Student: The target is the putative HNH nuclease YajD from Bacillota: MARHPEVYKNKQWEPARQFVIIRANGLCEECHAKGIIKPGKEVDHIIELTDANKHDWNIAYNPENLQYLCTDCHNHKSGRSTGLQDFLIPPISQEGS

The starting antibody Fv is: VH: QVQLVQSGAEVKKPGSSVKVSCKASGGTFRGYPVSWVRQAPGQGLEWMGWISPIFGITNYAQKFQGRVIITADESSNTAYMELNSLKSEDTAVYYCAKRDSYFEYVNGKRSLRYKEIWGQGTMVTVSS VL: DIVLTQTPLSLPVSLGDQASISCRSSQSLGSPNSFNSLHWYLQKPGQSPKLLIYKVSNRASGVPDRFSGSGSGTDFTLKISRVEAEDLGVYFCSQNQFFGPITFGAGTKLELK

Computed backbone of the complex, before any changes:
Amino acid sequence: MARHPEVYKNKQWEPARQFVIIRANGLCEECHAKGIIKPGKEVDHIIELTDANKHDWNIAYNPENLQYLCTDCHNHKSGRSTGLQDFLIPPISQEGS
Amino acid sequence: QVQLVQSGAEVKKPGSSVKVSCKASGGTFRGYPVSWVRQAPGQGLEWMGWISPIFGITNYAQKFQGRVIITADESSNTAYMELNSLKSEDTAVYYCAKRDSYFEYVNGKRSLRYKEIWGQGTMVTVSS
Amino acid sequence: DIVLTQTPLSLPVSLGDQASISCRSSQSLGSPNSFNSLHWYLQKPGQSPKLLIYKVSNRASGVPDRFSGSGSGTDFTLKISRVEAEDLGVYFCSQNQFFGPITFGAGTKLELK
């Protein structure tokens, strides 16, 4: 049983999951960041769900708080969450130019 | 090269309705929310609402609740905003806007990027 | 709803000046555990608004490095180190979350003296 099963039973979960898998092109996003092409397996929360935050849709269902991971990355993740810092660091690639 | 192309200007009488279209060209509409924002002449920006087609959700600003209907047709890459019971103070330019968010990967580091595009605007004039 | 208060509402400048625009929110924004954050837009005369700075300090694609954003909590600032003619127009701050209302400040008109 996943922790906080009510989150995954809410009708917003599957659209959020689909959004993230499509964004990731089916690949593990953490492996892809390392230059490794590996299929994803699970959609995972970047900021972990807690009893205090699980009802906030911007934590539970916002694609910006979700990532698509392979099993290995998912199992290793507990020491790697950086919260919102990843969203504050500008990429070096050009967008739309 | 994605662009949002809106329907043309309209002149309406008080009490009538207007429906403005917003079509994505040169790319995909799918999945990302579309917002509607208006600007009365000489005034600031006023958010009206948004639709997220993949979530099947709309969210309306309190001021427009009950008068605005925002819809999307993913097969035609088009969003619509309908405003009912028009008044003279509804005279404004109406914009659609779309923000895509995605991850870019640099040196093994994931960074969230925004790409945001706005339609050209649709002037709606409400006068008797 | 979150109220954003911009100051000044009008900012006359000469080309080459440094310009600074303030945005104050009625609630704290941009914490590490929040996806509610502050953004800046520029609307040039006769044009649609354009995203300039997102998430307080990140420049959108194609935005020159003379633009910088800073701030935390309730107080945010947009700076232009050397104003050019193409920078004239109205600047808006904005806040949003993925699932929530969007609000804008009233705007700051950057104009020549």

Every structure and binding outcome here is a computer prediction, not a measurement.

Characterise the predicted binding outcome of HC Ser101 to Phe, numbering sequentially along each chain. This CDR-H3 serine only grazes target Arg23 and Glu64.

Tutor: Improved binding is predicted, making this the running best. The phenylalanine packs against target Phe19, Arg23, Pro63 and Glu64, probably filling space that serine leaves empty. The pose shifts, and HC Arg30 gains hydrogen bonds to target Asn25 and the Ile22 backbone.

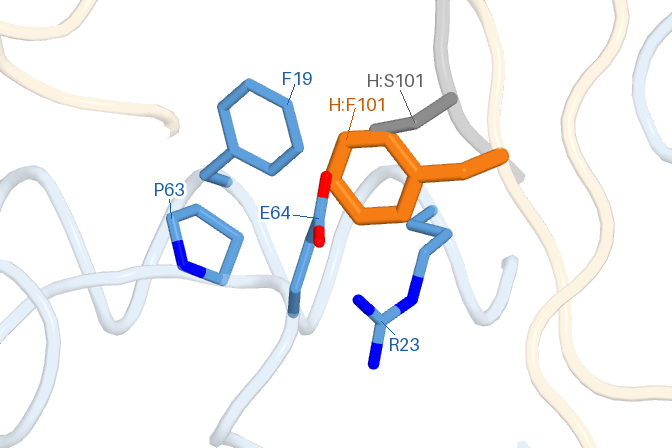
HC Ser101 to Phe beside target Phe19, Arg23, Pro63 and Glu64, with the old side chain gray, the new one orange and target residues blue. Only one of the repeated predictions is pictured each time, with dashes for its possible hydrogen bonds; the description keeps to bonds found in a majority of the models.

Student: Would HC Phe103 to Tyr with HC Glu104 to Asp tighten or loosen the modelled grip? In CDR-H3, the ring rests on target Glu29, Ile46 and Gln67, while the glutamate has no lasting contact.

Tutor: Neither, likely, so the running best stands. The tyrosine meets target Arg23 and Ile46 and hydrogen-bonds to the Glu64 backbone, and the aspartate brushes Ala33. HC Tyr105 loses target Lys34, so gains and losses may cancel.

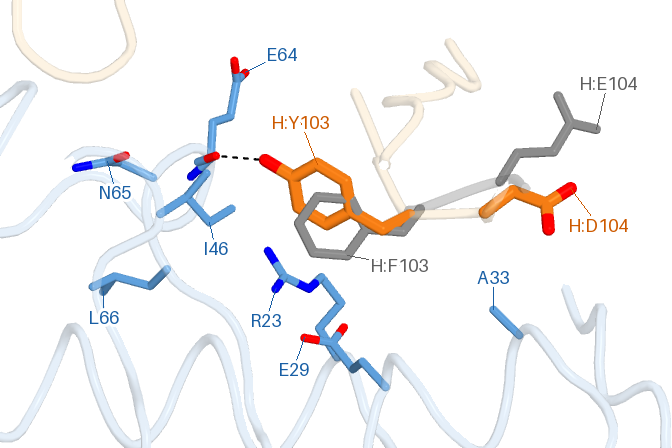
HC Phe103 to Tyr and HC Glu104 to Asp, with target Arg23, Glu29, Ala33, Ile46 and Glu64.

Student: Where does HC Tyr114 to Pro land relative to the running best? This CDR-H3 tyrosine both stacks against and hydrogen-bonds to target Glu64.

Tutor: Far below it in predicted binding. Proline makes no stable contact and the pose shifts, costing HC Arg30 its hydrogen bonds and HC Phe55 its contact with target Pro63. Proline lacks the hydroxyl and may also distort the loop.

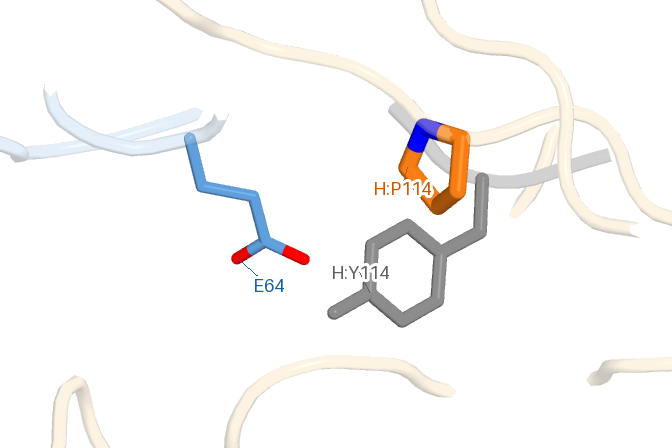
HC Tyr114 to Pro, with target Glu64.

Student: Does LC Phe35 to Gln push predicted affinity up or down? This CDR-L1 ring lies against target Ile47, Asn58, Ile59 and Asn65.

Tutor: Down, steeply, with no reliable placement on the target. A polar amide is presumably poor cover for the isoleucines.

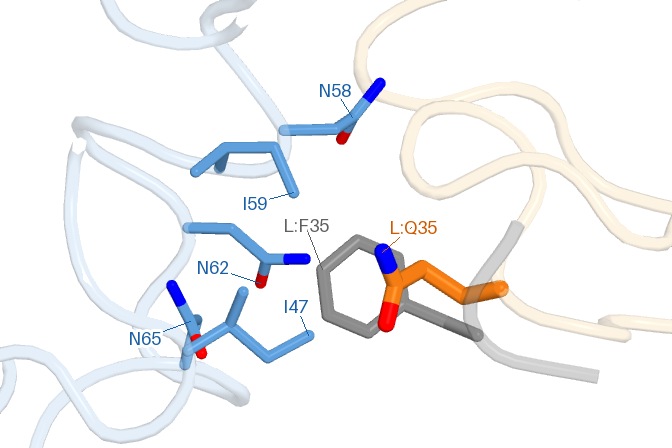
LC Phe35 to Gln, overlaid on the earlier pose, with target Ile47, Asn58, Ile59 and Asn65.

Student: Characterise the predicted outcome of HC Phe55 to Trp with HC Tyr105 to Arg. The CDR-H2 phenylalanine touches target Pro15, Ala16, Phe19 and Pro63; the CDR-H3 tyrosine touches Ala33 and Lys34.

Tutor: Impaired binding, as modelled. Tryptophan keeps target Pro15 and Ala16 and adds packing and a backbone hydrogen bond at Gln12, but leaves Phe19 and Pro63. Arginine finds no steady partner. The pose shifts, and HC Arg30, Phe101 and Arg110 each lose contact with a partner. Either replacement could be responsible.

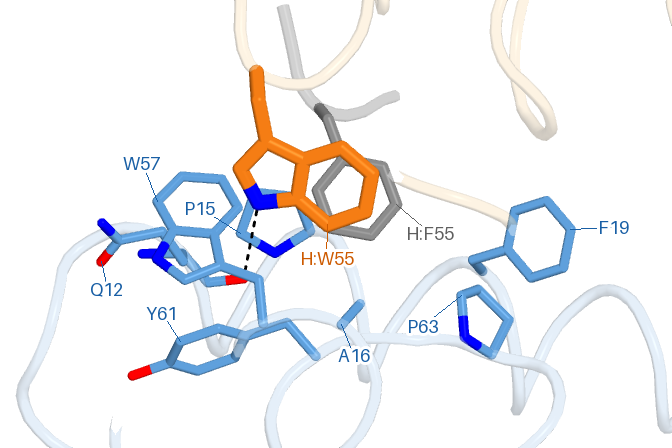
HC Phe55 to Trp, with target Gln12, Pro15, Ala16, Phe19 and Pro63.

Student: Would HC Pro33 to Ser with HC Phe55 to Pro tighten or loosen the grip? Both touch target Phe19, the proline from CDR-H1.

Tutor: Loosen it greatly, by prediction, leaving no trustworthy pose. Both replacements remove nonpolar surface beside target Phe19, a plausible cause, though their effects cannot be separated.

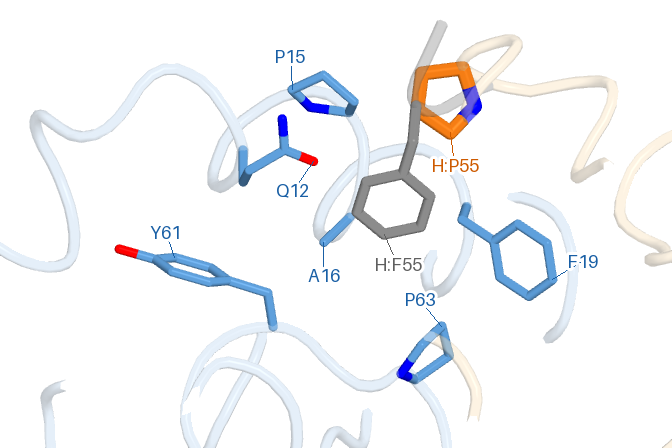
HC Phe55 to Pro, with target Pro15, Ala16, Phe19 and Pro63.

Student: Where does LC Phe98 to Leu land? This CDR-L3 residue packs against target Phe19, Asn62 and Pro63, and its backbone hydrogen-bonds to Asn58.

Tutor: Far below the running best in predicted binding, with its placement uncertain. Leucine is still hydrophobic, so the ring's size or flat face probably matters.

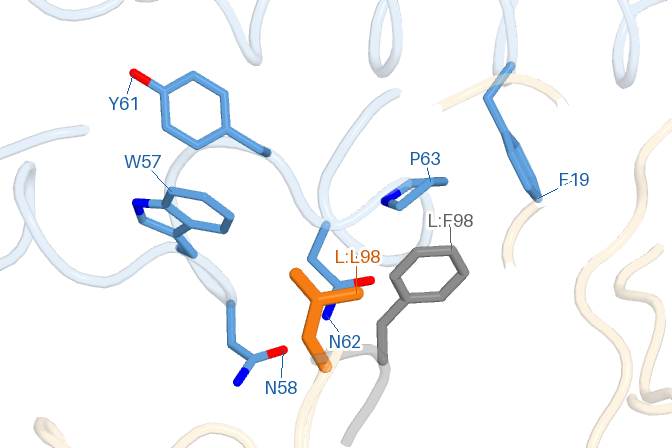
LC Phe98 to Leu, overlaid on the earlier pose, with target Phe19, Asn58, Asn62 and Pro63.

Student: I'd welcome your opinion on whether HC Phe55 to Leu alone, at the patch of target Pro15, Ala16, Phe19 and Pro63, pushes affinity up or down.

Tutor: Sharply down, in the prediction. The binder adopts a different pose, with leucine against target Ile21, Ile22 and Asn25. Hydrophobicity alone seems insufficient to hold the original patch.

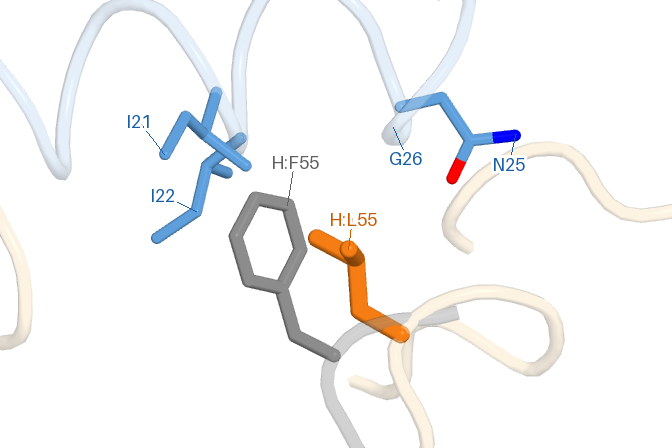
HC Phe55 to Leu, with the old binder overlaid on the new pose, beside target Ile21, Ile22 and Asn25.

Student: Characterise the outcome of HC Arg110 to Tyr with HC Tyr114 to Ile. The CDR-H3 arginine lies on target Ile46 and hydrogen-bonds to Gln67; the tyrosine holds Glu64.

Tutor: Severely impaired binding is predicted, and no convincing complex emerges. Losing the hydrogen bond to target Glu64 would fit the earlier proline result, but the replacement at HC 110 may contribute.

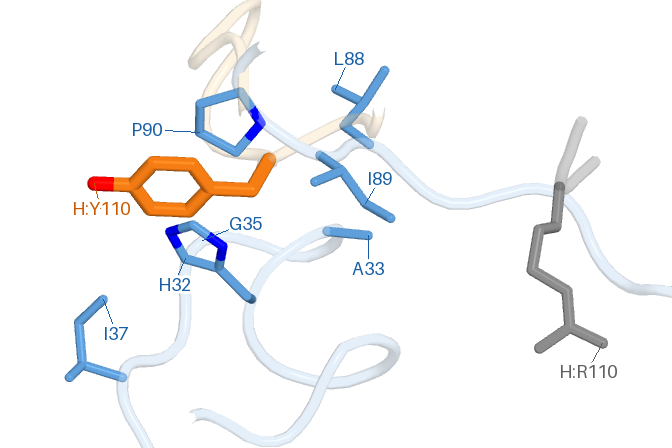
HC Arg110 to Tyr, overlaid on the earlier pose, with target His32, Ala33, Ile37 and Leu88.

Student: Would HC Phe55 to Val, again facing target Pro15, Ala16, Phe19 and Pro63, tighten or loosen the grip?

Tutor: Loosen it drastically, as computed, and the binder finds no dependable position. Valine probably cannot span the patch as phenylalanine does.

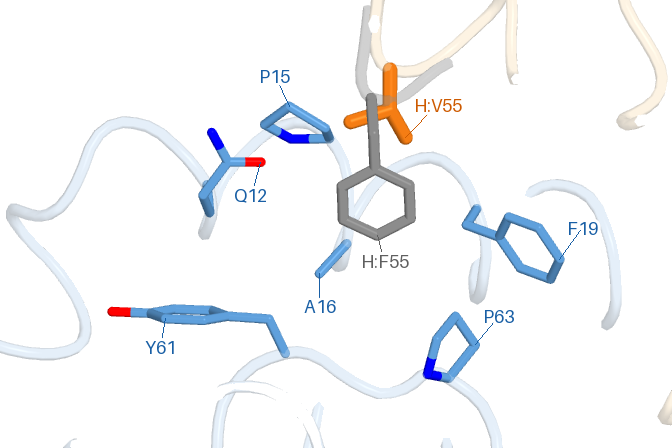
HC Phe55 to Val, overlaid on the earlier pose, with target Pro15, Ala16, Phe19 and Pro63.

Student: Where does HC Tyr105 to Leu land, given the tyrosine's packing against target Ala33 and Lys34?

Tutor: On par in predicted binding, so the running best stays. Leucine keeps both partners, suggesting that nonpolar contact suffices here without a ring or hydroxyl.

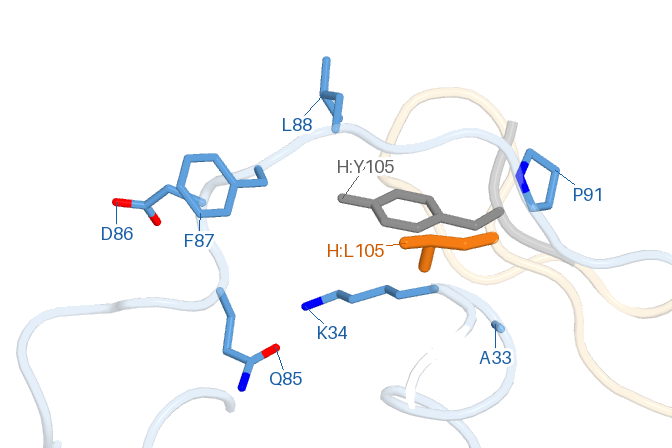
HC Tyr105 to Leu, with target Ala33 and Lys34.

Student: Does HC Lys109 to His with HC Arg110 to Leu push affinity up or down? In CDR-H3, the lysine has no regular partner, while the arginine engages target Ile46 and Gln67.

Tutor: Up, by prediction, and both enter the running best. Histidine has no regular partner either, and leucine packs against target Glu30. These contacts don't explain the gain, but the hydrogen bond to Gln67 appears dispensable.

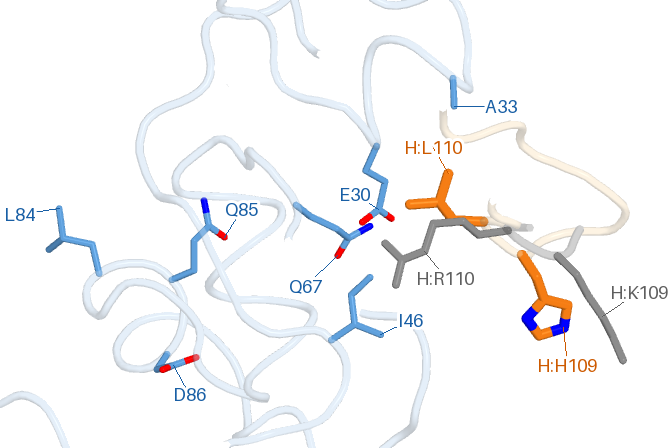
HC Lys109 to His and HC Arg110 to Leu, with target Glu30, Ala33, Ile46 and Gln67.

Student: Characterise the outcome of HC Tyr32 to Ile with HC Leu110 to Trp. The CDR-H1 tyrosine touches target Phe19, and the leucine touches Glu30.

Tutor: Much weaker predicted binding, without a credible pose. The cause could be the ring lost beside target Phe19, the added bulk at HC 110, or both.

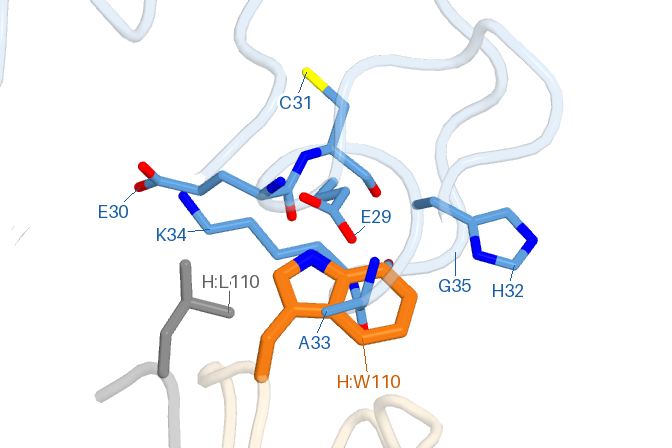
HC Leu110 to Trp, overlaid on the earlier pose, with target Glu29, Glu30 and Ala33.

Student: Would LC Phe98 to Ala tighten or loosen the grip? Its partners remain target Phe19, Asn62, Pro63 and, through the backbone, Asn58.

Tutor: Loosen it greatly, in the prediction, with no settled placement. Alanine, like leucine, could still offer that backbone hydrogen bond, which points again to the ring.

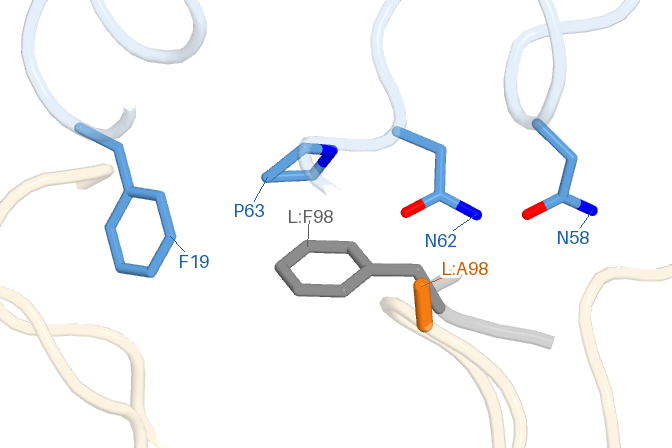
LC Phe98 to Ala, with target Phe19, Asn58, Asn62 and Pro63.

Student: Where does HC Arg30 to Asn land? This CDR-H1 arginine hydrogen-bonds to target Asn25 and the Ile22 backbone.

Tutor: Far below the running best in predicted binding, and the pose becomes doubtful. Asparagine can form hydrogen bonds but may be too short to reach these partners.

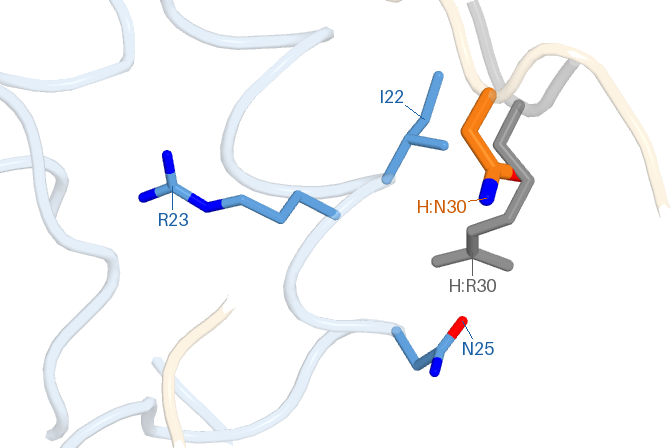
HC Arg30 to Asn, overlaid on the earlier pose, with target Ile22, Arg23 and Asn25.

Student: Does HC Gly31 to Pro with HC Ser111 to Thr push affinity up or down? The CDR-H1 glycine skims target Phe19, and the CDR-H3 serine has no consistent contact.

Tutor: Up, as modelled, and both are kept. The pose shifts, proline packs against target Phe19 and Ile22, and threonine just brushes Phe87. Proline's nonpolar ring may suit that helix face and stiffen the loop, though neither replacement is tried alone.

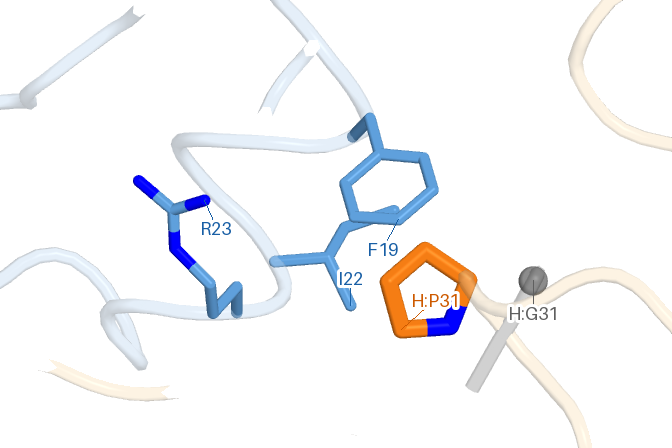
HC Gly31 to Pro, with the old binder overlaid on the new pose, beside target Phe19, Ile22 and Arg23.

Student: Which design is best overall?

Tutor: This last one, with a confidently modelled interface and far better predicted binding than the start. It carries HC Pro31, Phe101, His109, Leu110 and Thr111: VH: QVQLVQSGAEVKKPGSSVKVSCKASGGTFRPYPVSWVRQAPGQGLEWMGWISPIFGITNYAQKFQGRVIITADESSNTAYMELNSLKSEDTAVYYCAKRDFYFEYVNGHLTLRYKEIWGQGTMVTVSS VL: DIVLTQTPLSLPVSLGDQASISCRSSQSLGSPNSFNSLHWYLQKPGQSPKLLIYKVSNRASGVPDRFSGSGSGTDFTLKISRVEAEDLGVYFCSQNQFFGPITFGAGTKLELK

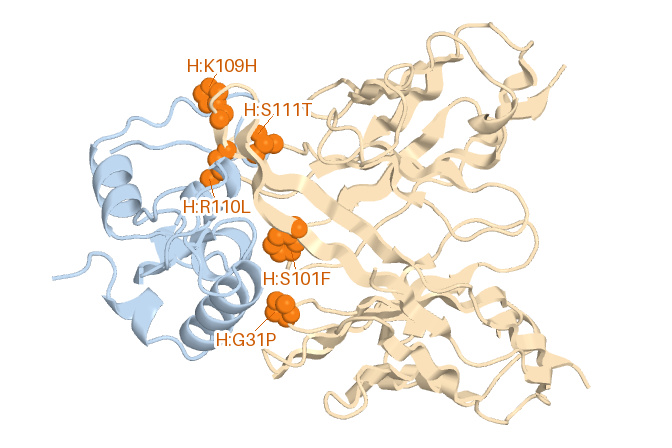
The final complex, with the target pale blue, the binder pale orange and side chains that differ from the start as orange spheres.

Student: What does this target want from a binder?

Tutor: The predictions favor nonpolar rings around target Phe19 and Pro63. HC Phe55, HC Phe101 and LC Phe98 touch both, with HC Pro31 and Tyr32 adding cover on Phe19. They also favor LC Phe35 over target Ile47 and Ile59, HC Tyr114 hydrogen-bonding to Glu64, and the long HC Arg30, which ends up packed against Ile22. LC Phe99 against target Trp57 and Tyr61, and LC Lys55 in a salt bridge with Glu64, also contribute contacts but are never varied.

There is more freedom at HC 105, where leucine matches tyrosine, and HC 110, where leucine is part of a predicted gain. The predictions argue against smaller aliphatic side chains at HC 55 or LC 98, glutamine at LC 35, proline at HC 114 and asparagine at HC 30.